Engineer: A lysine flanked by acidic side chains stands out at this largely helical site on our target, a phage-related protein from Bacillota.

The target is MNVLERLKVELSHKDYFTDDEYTMYLTENSLNATDIYDKATMQRNLLLTVIDILGALSNDVDMMRKVEDTTANMSISECAKYLEQRIERIKDKIATLPDPDDTGEDSNVFMLFTSDR

The starting nanobody, numbered sequentially, is QVQLVESGGGLVRTGGSLRLSCAASGSIDSNNNMKWYRQAPGLQREWIATILANGNVYYASSVEGRFTGSRENEETVYLYLNNLEPEDTAVYYCEVFVKSRKRFYWGQGTQVTVSS

The predicted pose of the binder on its target:
Amino acid sequence: MNVLERLKVELSHKDYFTDDEYTMYLTENSLNATDIYDKATMQRNLLLTVIDILGALSNDVDMMRKVEDTTANMSISECAKYLEQRIERIKDKIATLPDPDDTGEDSNVFMLFTSDR
Amino acid sequence: QVQLVESGGGLVRTGGSLRLSCAASGSIDSNNNMKWYRQAPGLQREWIATILANGNVYYASSVEGRFTGSRENEETVYLYLNNLEPEDTAVYYCEVFVKSRKRFYWGQGTQVTVSS
């Protein structure tokens, strides 16, 4: 499946944005929508794209209504909490993945995200 | 490089108030969302508030009505802590995502201690 199709799977096939808008988010995260998805090399950037999309849903009341419609009977405040919980789980997953741009100079980042210890 | 610095923590009594500040330096996005978290010893980090680029703020239910977030500019946000309880004792962190680096950044945190 291509990268755009894979992104839609991660979003449970919800119609939050158009394909052109999804392609924009993918491009901002160094992914090409028409490429064949390769988990080993693309998963980190795909998950960052999901975070961008979820963040965009939280930035606007009209966008939050789309989340409310898909999560049924949630208030706007409950939708915001739901989105933050989803984002936090994705950040935890990203922390387990190789970071190809890891220079070691951003050293205070990883231990705070794991929350144990 | 990107750095965040939290400040304004301290020791207060139950019912007290504090103002926390978060200042980012380095290249961050002008249209960013800054988030406040806290972590008490032996507990998982807890999301507290998200301060959007447009200044709108969403809160965790545990602090809604007591805490107020605000944005001064693209690099600086505040968290006003009111009616503090001993359960609010934690290190408070701010966080930003930097798209050019594809990374989340946290500061060193600021300790808030609420005595009974």

Analyst: Every structure and effect here comes from a computed model of the interface, and none is measured.

Engineer: In the binder's CDR2, Thr50 hydrogen-bonds to target Glu84, and Leu52 rests on target Ser58 and Asn59. Does Thr50Lys with Leu52Gln improve binding, or is it a liability?

Analyst: It improves predicted binding and becomes the baseline. Lys50 forms a salt bridge with Glu84 and hydrogen-bonds to Ser58 and Asn59, while Gln52 lies against Asn59. Long polar side chains probably suit this polar patch, though neither substitution is tested alone.

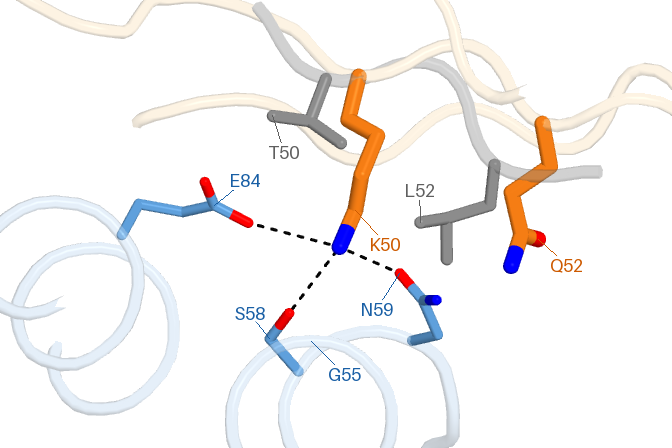
Thr50Lys and Leu52Gln near target Ser58, Asn59 and Glu84, with old side chains gray, new ones orange and target residues blue. Here and below, any dashes link polar atoms that lie close in one sampled model; the text counts only contacts that most of the models share.

Engineer: Lys102 in CDR3 hydrogen-bonds to target Ser30 and, through a backbone contact, Arg44, and leans on Leu48. What is the impact of Lys102His?

Analyst: Predicted binding strength decreases. Only the Arg44 bond survives, perhaps because histidine lacks the reach.

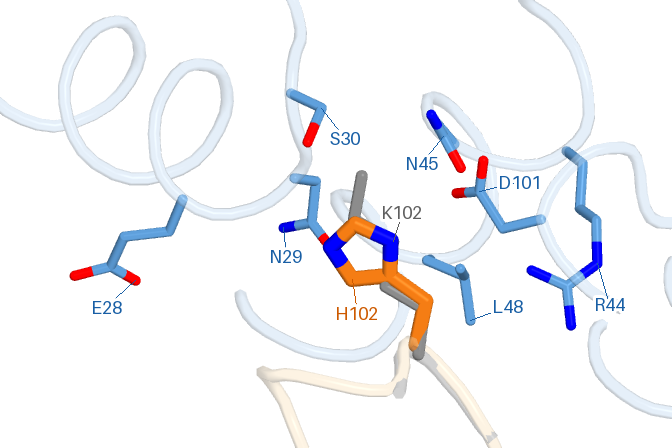
Lys102His near target Ser30, Arg44 and Leu48.

Engineer: Is Lys102Glu, replacing that same lysine, likely to gain or lose affinity?

Analyst: It is predicted to lose a great deal, with no reliable placement on the target. Nearby target Glu28 and Asp101 may repel the carboxylate.

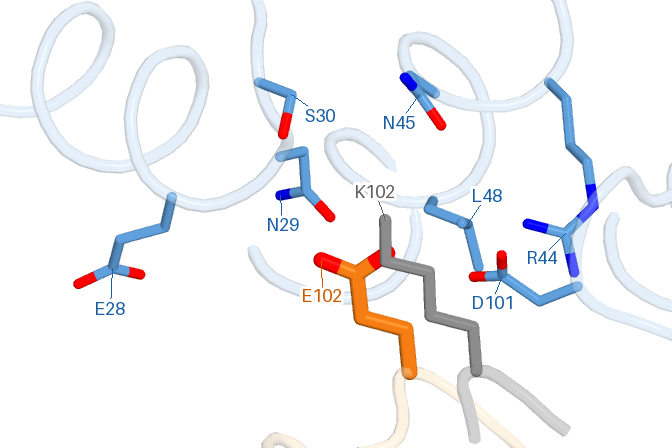
Lys102Glu near target Glu28, Ser30 and Asp101.

Engineer: Binder Lys50 links target Ser58, Asn59 and Glu84. Is binding preserved with Lys50Tyr?

Analyst: No, it is sharply reduced in the model, and the docking becomes uncertain. The ring cannot form the salt bridge and may crowd the site.

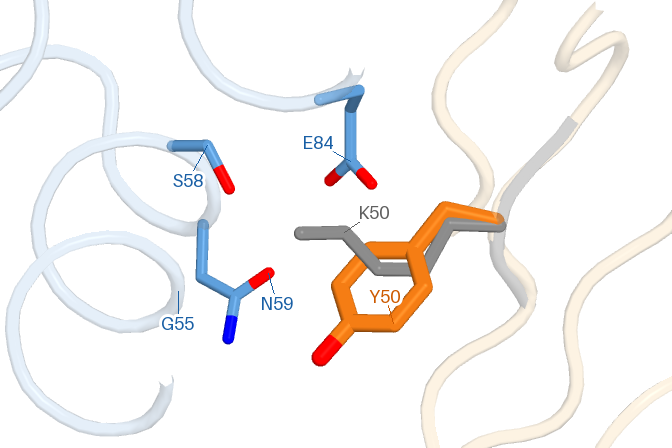
Lys50Tyr, overlaid on the earlier pose, near target Ser58, Asn59 and Glu84.

Engineer: Arg103 in CDR3 pairs with Asp99 and Asp102 in a target loop, though it also lies near target Arg44. Does Arg103Gly help or hurt?

Analyst: It is a severe predicted liability, leaving no dependable pose. Glycine forfeits the charge pairing and may also loosen CDR3.

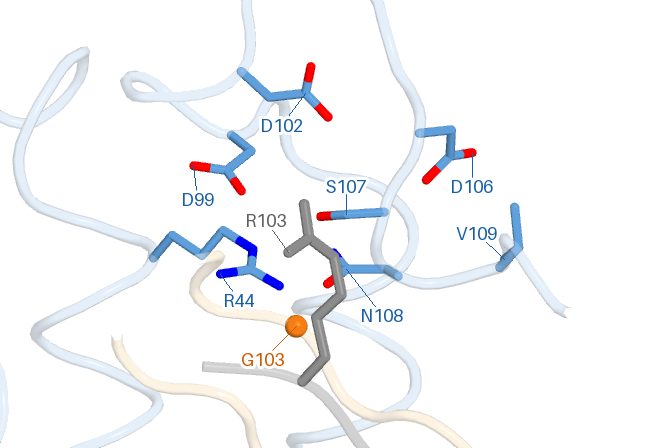
Arg103Gly near target Arg44, Asp99 and Asp102.

Engineer: Tyr58 in CDR2 lies against target Asn59 and hydrogen-bonds to its backbone. How does Tyr58Ile affect binding strength?

Analyst: Predicted strength increases, making this the baseline. Ile58 nestles against target Ser58 and Ala80. Binder Lys35 gains a salt bridge to target Glu88, while binder Glu46 loses one to target Lys81. The compact side chain may let the surfaces settle together better.

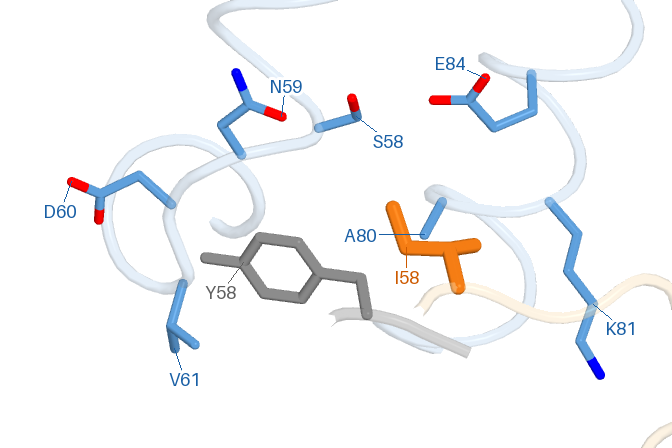
Tyr58Ile near target Ser58, Asn59 and Ala80.

Engineer: Binder Lys102 now touches target Asn29 as well as Ser30, Arg44 and Leu48. Does Lys102Thr gain or lose affinity?

Analyst: A large loss is expected, and no convincing complex emerges. Threonine is probably too short to span those residues.

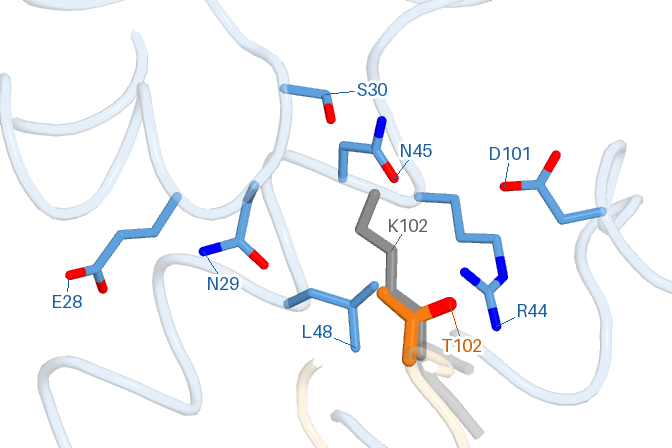
Lys102Thr near target Asn29, Ser30, Arg44 and Leu48.

Engineer: In CDR3, Arg101 pairs with target Glu105 and Asp106, and Arg103 with target Asp99 and Asp102. Does binding survive Arg101Ile with Arg103Ser?

Analyst: No, predicted binding falls steeply and the pose is unresolved. Stripping positive charge from beside this acidic loop is the likely cause, though each substitution's share is unknown.

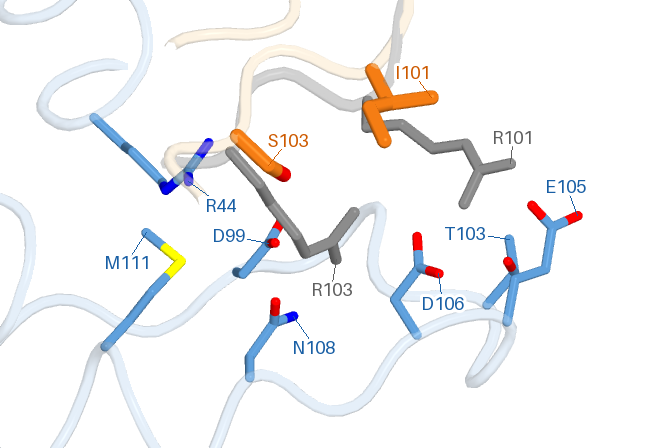
Arg101Ile and Arg103Ser, overlaid on the earlier pose, near target Asp99, Glu105 and Asp106.

Engineer: Binder Lys102 stretches past target Leu48 to Ser30. Is Lys102Met an improvement or a liability?

Analyst: A major liability in the model, with no settled binding position. Methionine is nearly as long, so the charged, hydrogen-bonding tip seems to matter too.

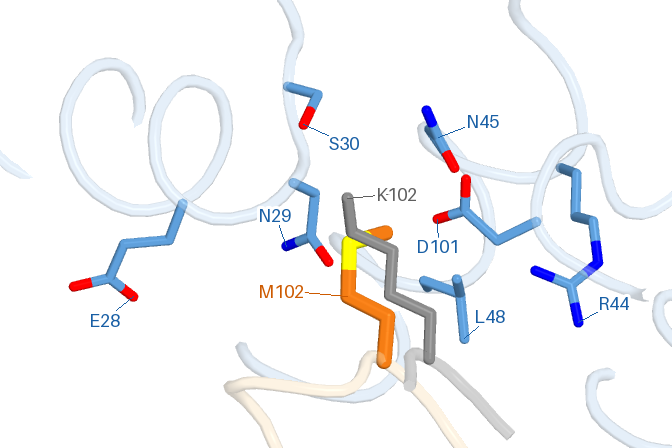
Lys102Met near target Asn29, Ser30 and Leu48.

Engineer: Binder Lys50 holds target Ser58, Asn59 and Glu84, and Tyr105 in CDR3 hydrogen-bonds to target Asp106. What is the impact of Lys50Arg with Tyr105Ala?

Analyst: Computed binding strength decreases. Arg50 keeps Glu84 and Ser58 but trades Asn59 for the backbone of target Gly55. Ala105 makes no lasting contact, and binder Arg101 also releases Asp106. Either substitution could be responsible.

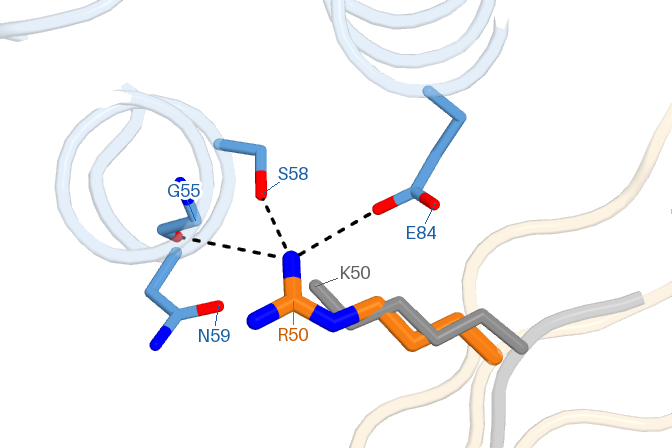
Lys50Arg near target Gly55, Ser58, Asn59 and Glu84.

Engineer: Binder Arg103 still bridges target Asp99 and Asp102. Which way does affinity go with Arg103Ala?

Analyst: It is predicted to fall. Ala103 has no stable partner, and binder Phe104 slips off target Leu48. The drop is milder than with glycine, possibly because alanine keeps the loop stiffer, though the baselines differ.

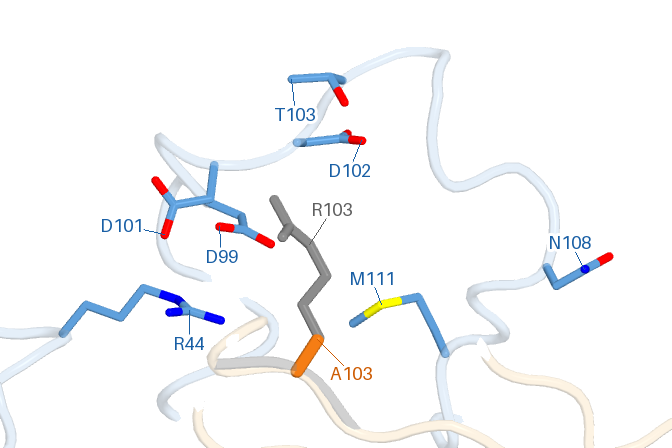
Arg103Ala near target Asp99 and Asp102.

Engineer: Phe104 in CDR3 sits against target Leu48 and Lys91. Is binding preserved when Phe104Pro joins Lys50Arg, at the binder's link to target Glu84?

Analyst: No, it is greatly reduced in the prediction, with no trustworthy pose. Arg50 still docks in its other mutant, which points toward proline removing the ring and constraining the backbone, but does not prove it.

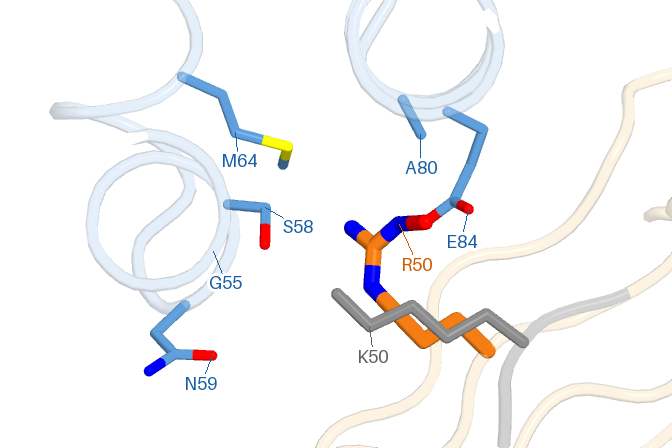
Lys50Arg near target Ser58, Asn59 and Glu84.

Engineer: Does Lys50Phe, in place of those bonds to target Ser58, Asn59 and Glu84, help or hurt?

Analyst: It hurts predicted binding badly, and the model cannot place the binder reliably. As with tyrosine, a bulky ring seems ill suited to this polar spot.

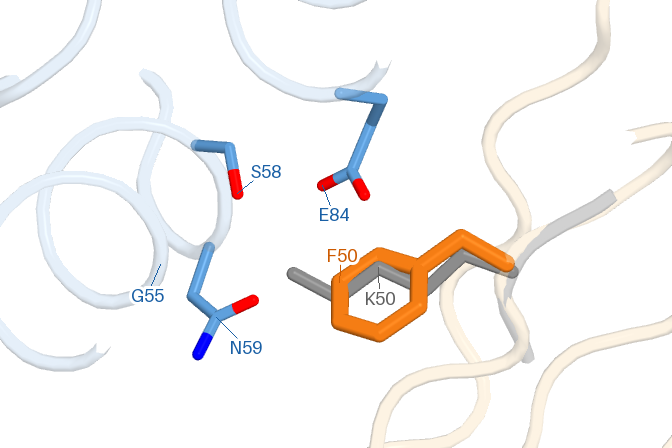
Lys50Phe, overlaid on the earlier pose, near target Ser58, Asn59 and Glu84.

Engineer: Tyr59 in CDR2 only grazes target Lys81, while binder Arg103 holds the target's aspartates. What does Tyr59Gly with Arg103Thr do to binding strength?

Analyst: Modelled strength decreases. Gly59 remains marginal, and Thr103 finds no steady partner. The missing salt bridges plausibly explain it, as with alanine, though Gly59 may contribute.

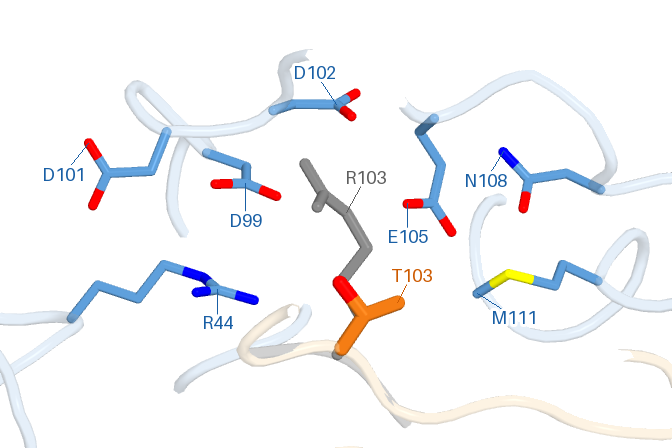
Arg103Thr near target Asp99 and Asp102.

Engineer: Binder Lys102 and Phe104 both touch target Leu48, with the first reaching Ser30 and the second Lys91. Does Lys102Tyr with Phe104Asn gain or lose affinity?

Analyst: It is expected to lose heavily, and no clear docking remains. Losing either the amine or the hydrophobic ring might be enough.

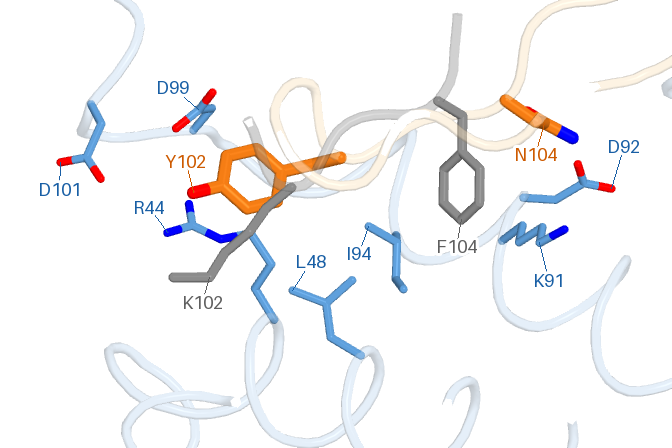
Lys102Tyr and Phe104Asn near target Arg44, Leu48 and Lys91.

Engineer: Binder Ile58 contacts target Ser58 and Ala80, and binder Lys102 spans target Asn29, Ser30, Arg44 and Leu48. Is binding preserved with Ile58Tyr plus Lys102Thr?

Analyst: No, predicted binding is reduced, and the pose shifts. Tyr58 returns to target Asn59, while Thr102 keeps Arg44 and Leu48 but misses Asn29 and Ser30. The loss is smaller than for Lys102Thr alone, so the cost of threonine apparently depends on its surroundings.

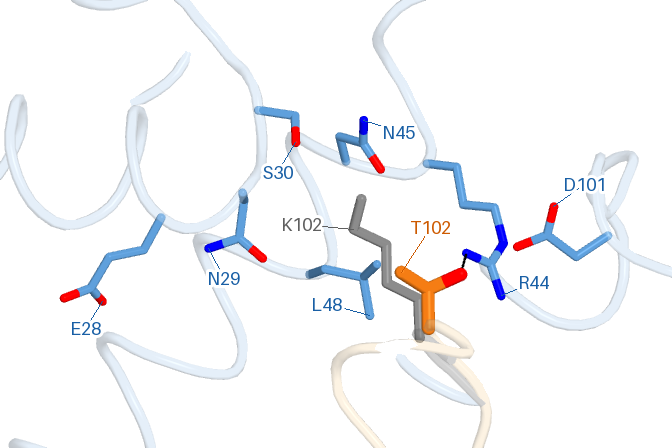
Lys102Thr near target Asn29, Ser30, Arg44 and Leu48.

Engineer: Lys35 in CDR1 pairs with target Glu84 and Glu88 but sits close to target Lys91. Is Lys35Glu an improvement or a liability?

Analyst: A serious predicted liability, without a credible pose. Repulsion from the glutamates probably outweighs any attraction to Lys91.

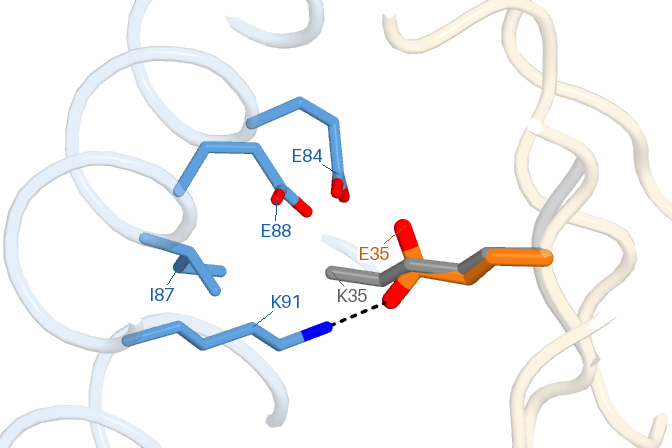
Lys35Glu near target Glu84, Glu88 and Lys91.

Engineer: What is the impact of Phe104Ile, where the binder's ring meets target Leu48 and Lys91?

Analyst: Predicted strength drops sharply, and the binder's position becomes uncertain. Isoleucine is also hydrophobic, so the ring's size and flat shape seem important.

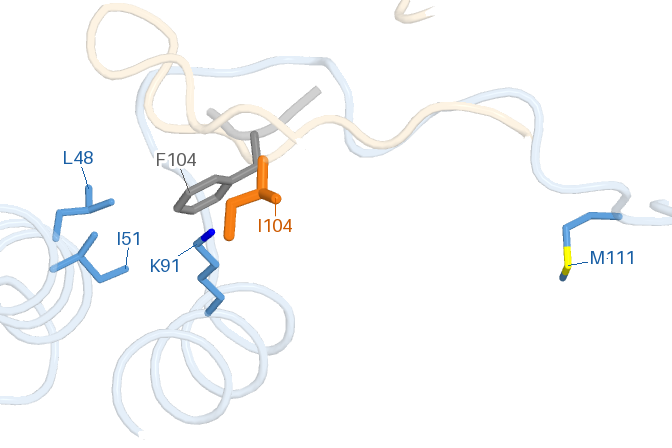
Phe104Ile near target Leu48, Ile51 and Lys91.

Engineer: Phe97 in CDR3 also rests on target Leu48. Is Phe97Tyr likely to gain or lose affinity?

Analyst: It is predicted to gain, and becomes the baseline. Tyr97 stays on Leu48, and binder Lys99 gains salt bridges to target Glu28 and Asp52, while binder Tyr105 leaves target Asp106. The hydroxyl shows no bond of its own, so the benefit may come from a small adjustment of CDR3.

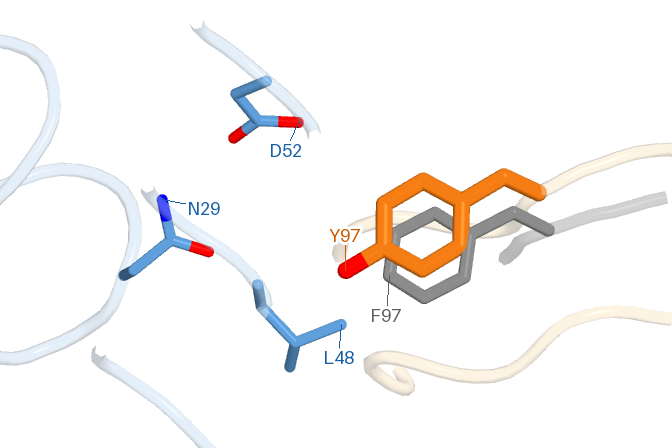
Phe97Tyr near target Asn29, Leu48 and Asp52.

Engineer: Which design is best overall?

Analyst: The one carrying Thr50Lys, Leu52Gln, Tyr58Ile and Phe97Tyr. Its predicted binding is far better than at the start, with moderate confidence in the interface.

Its sequence is QVQLVESGGGLVRTGGSLRLSCAASGSIDSNNNMKWYRQAPGLQREWIAKIQANGNVIYASSVEGRFTGSRENEETVYLYLNNLEPEDTAVYYCEVYVKSRKRFYWGQGTQVTVSS

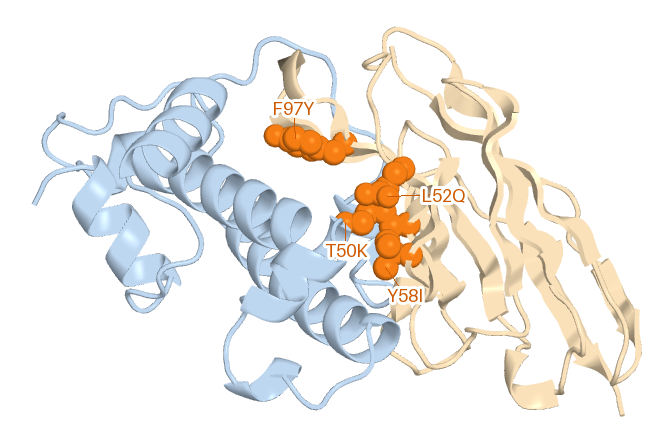
The final complex, with the target pale blue, the binder pale orange and side chains differing from the start as orange spheres.

Engineer: So what does this target want from a binder?

Analyst: The predictions favor positive charge facing its acidic patches: binder Lys35 and Lys50 at target Glu84, binder Lys99 at target Glu28 and Asp52, and binder Arg103 at target Asp99 and Asp102. Position 102 does best with lysine, long and charged enough to pass target Leu48 and bond to Ser30.

Around Leu48 they favor aromatic rings, the binder's Tyr97 and Phe104. In CDR2, polar Gln52 accompanies Lys50 at target Asn59, and isoleucine beats tyrosine at 58, although its own contacts do not persist in the final model.

They disfavor acidic residues at binder positions 35 and 102, aromatic rings at 50, small neutral residues at 103, and giving up the ring at 104.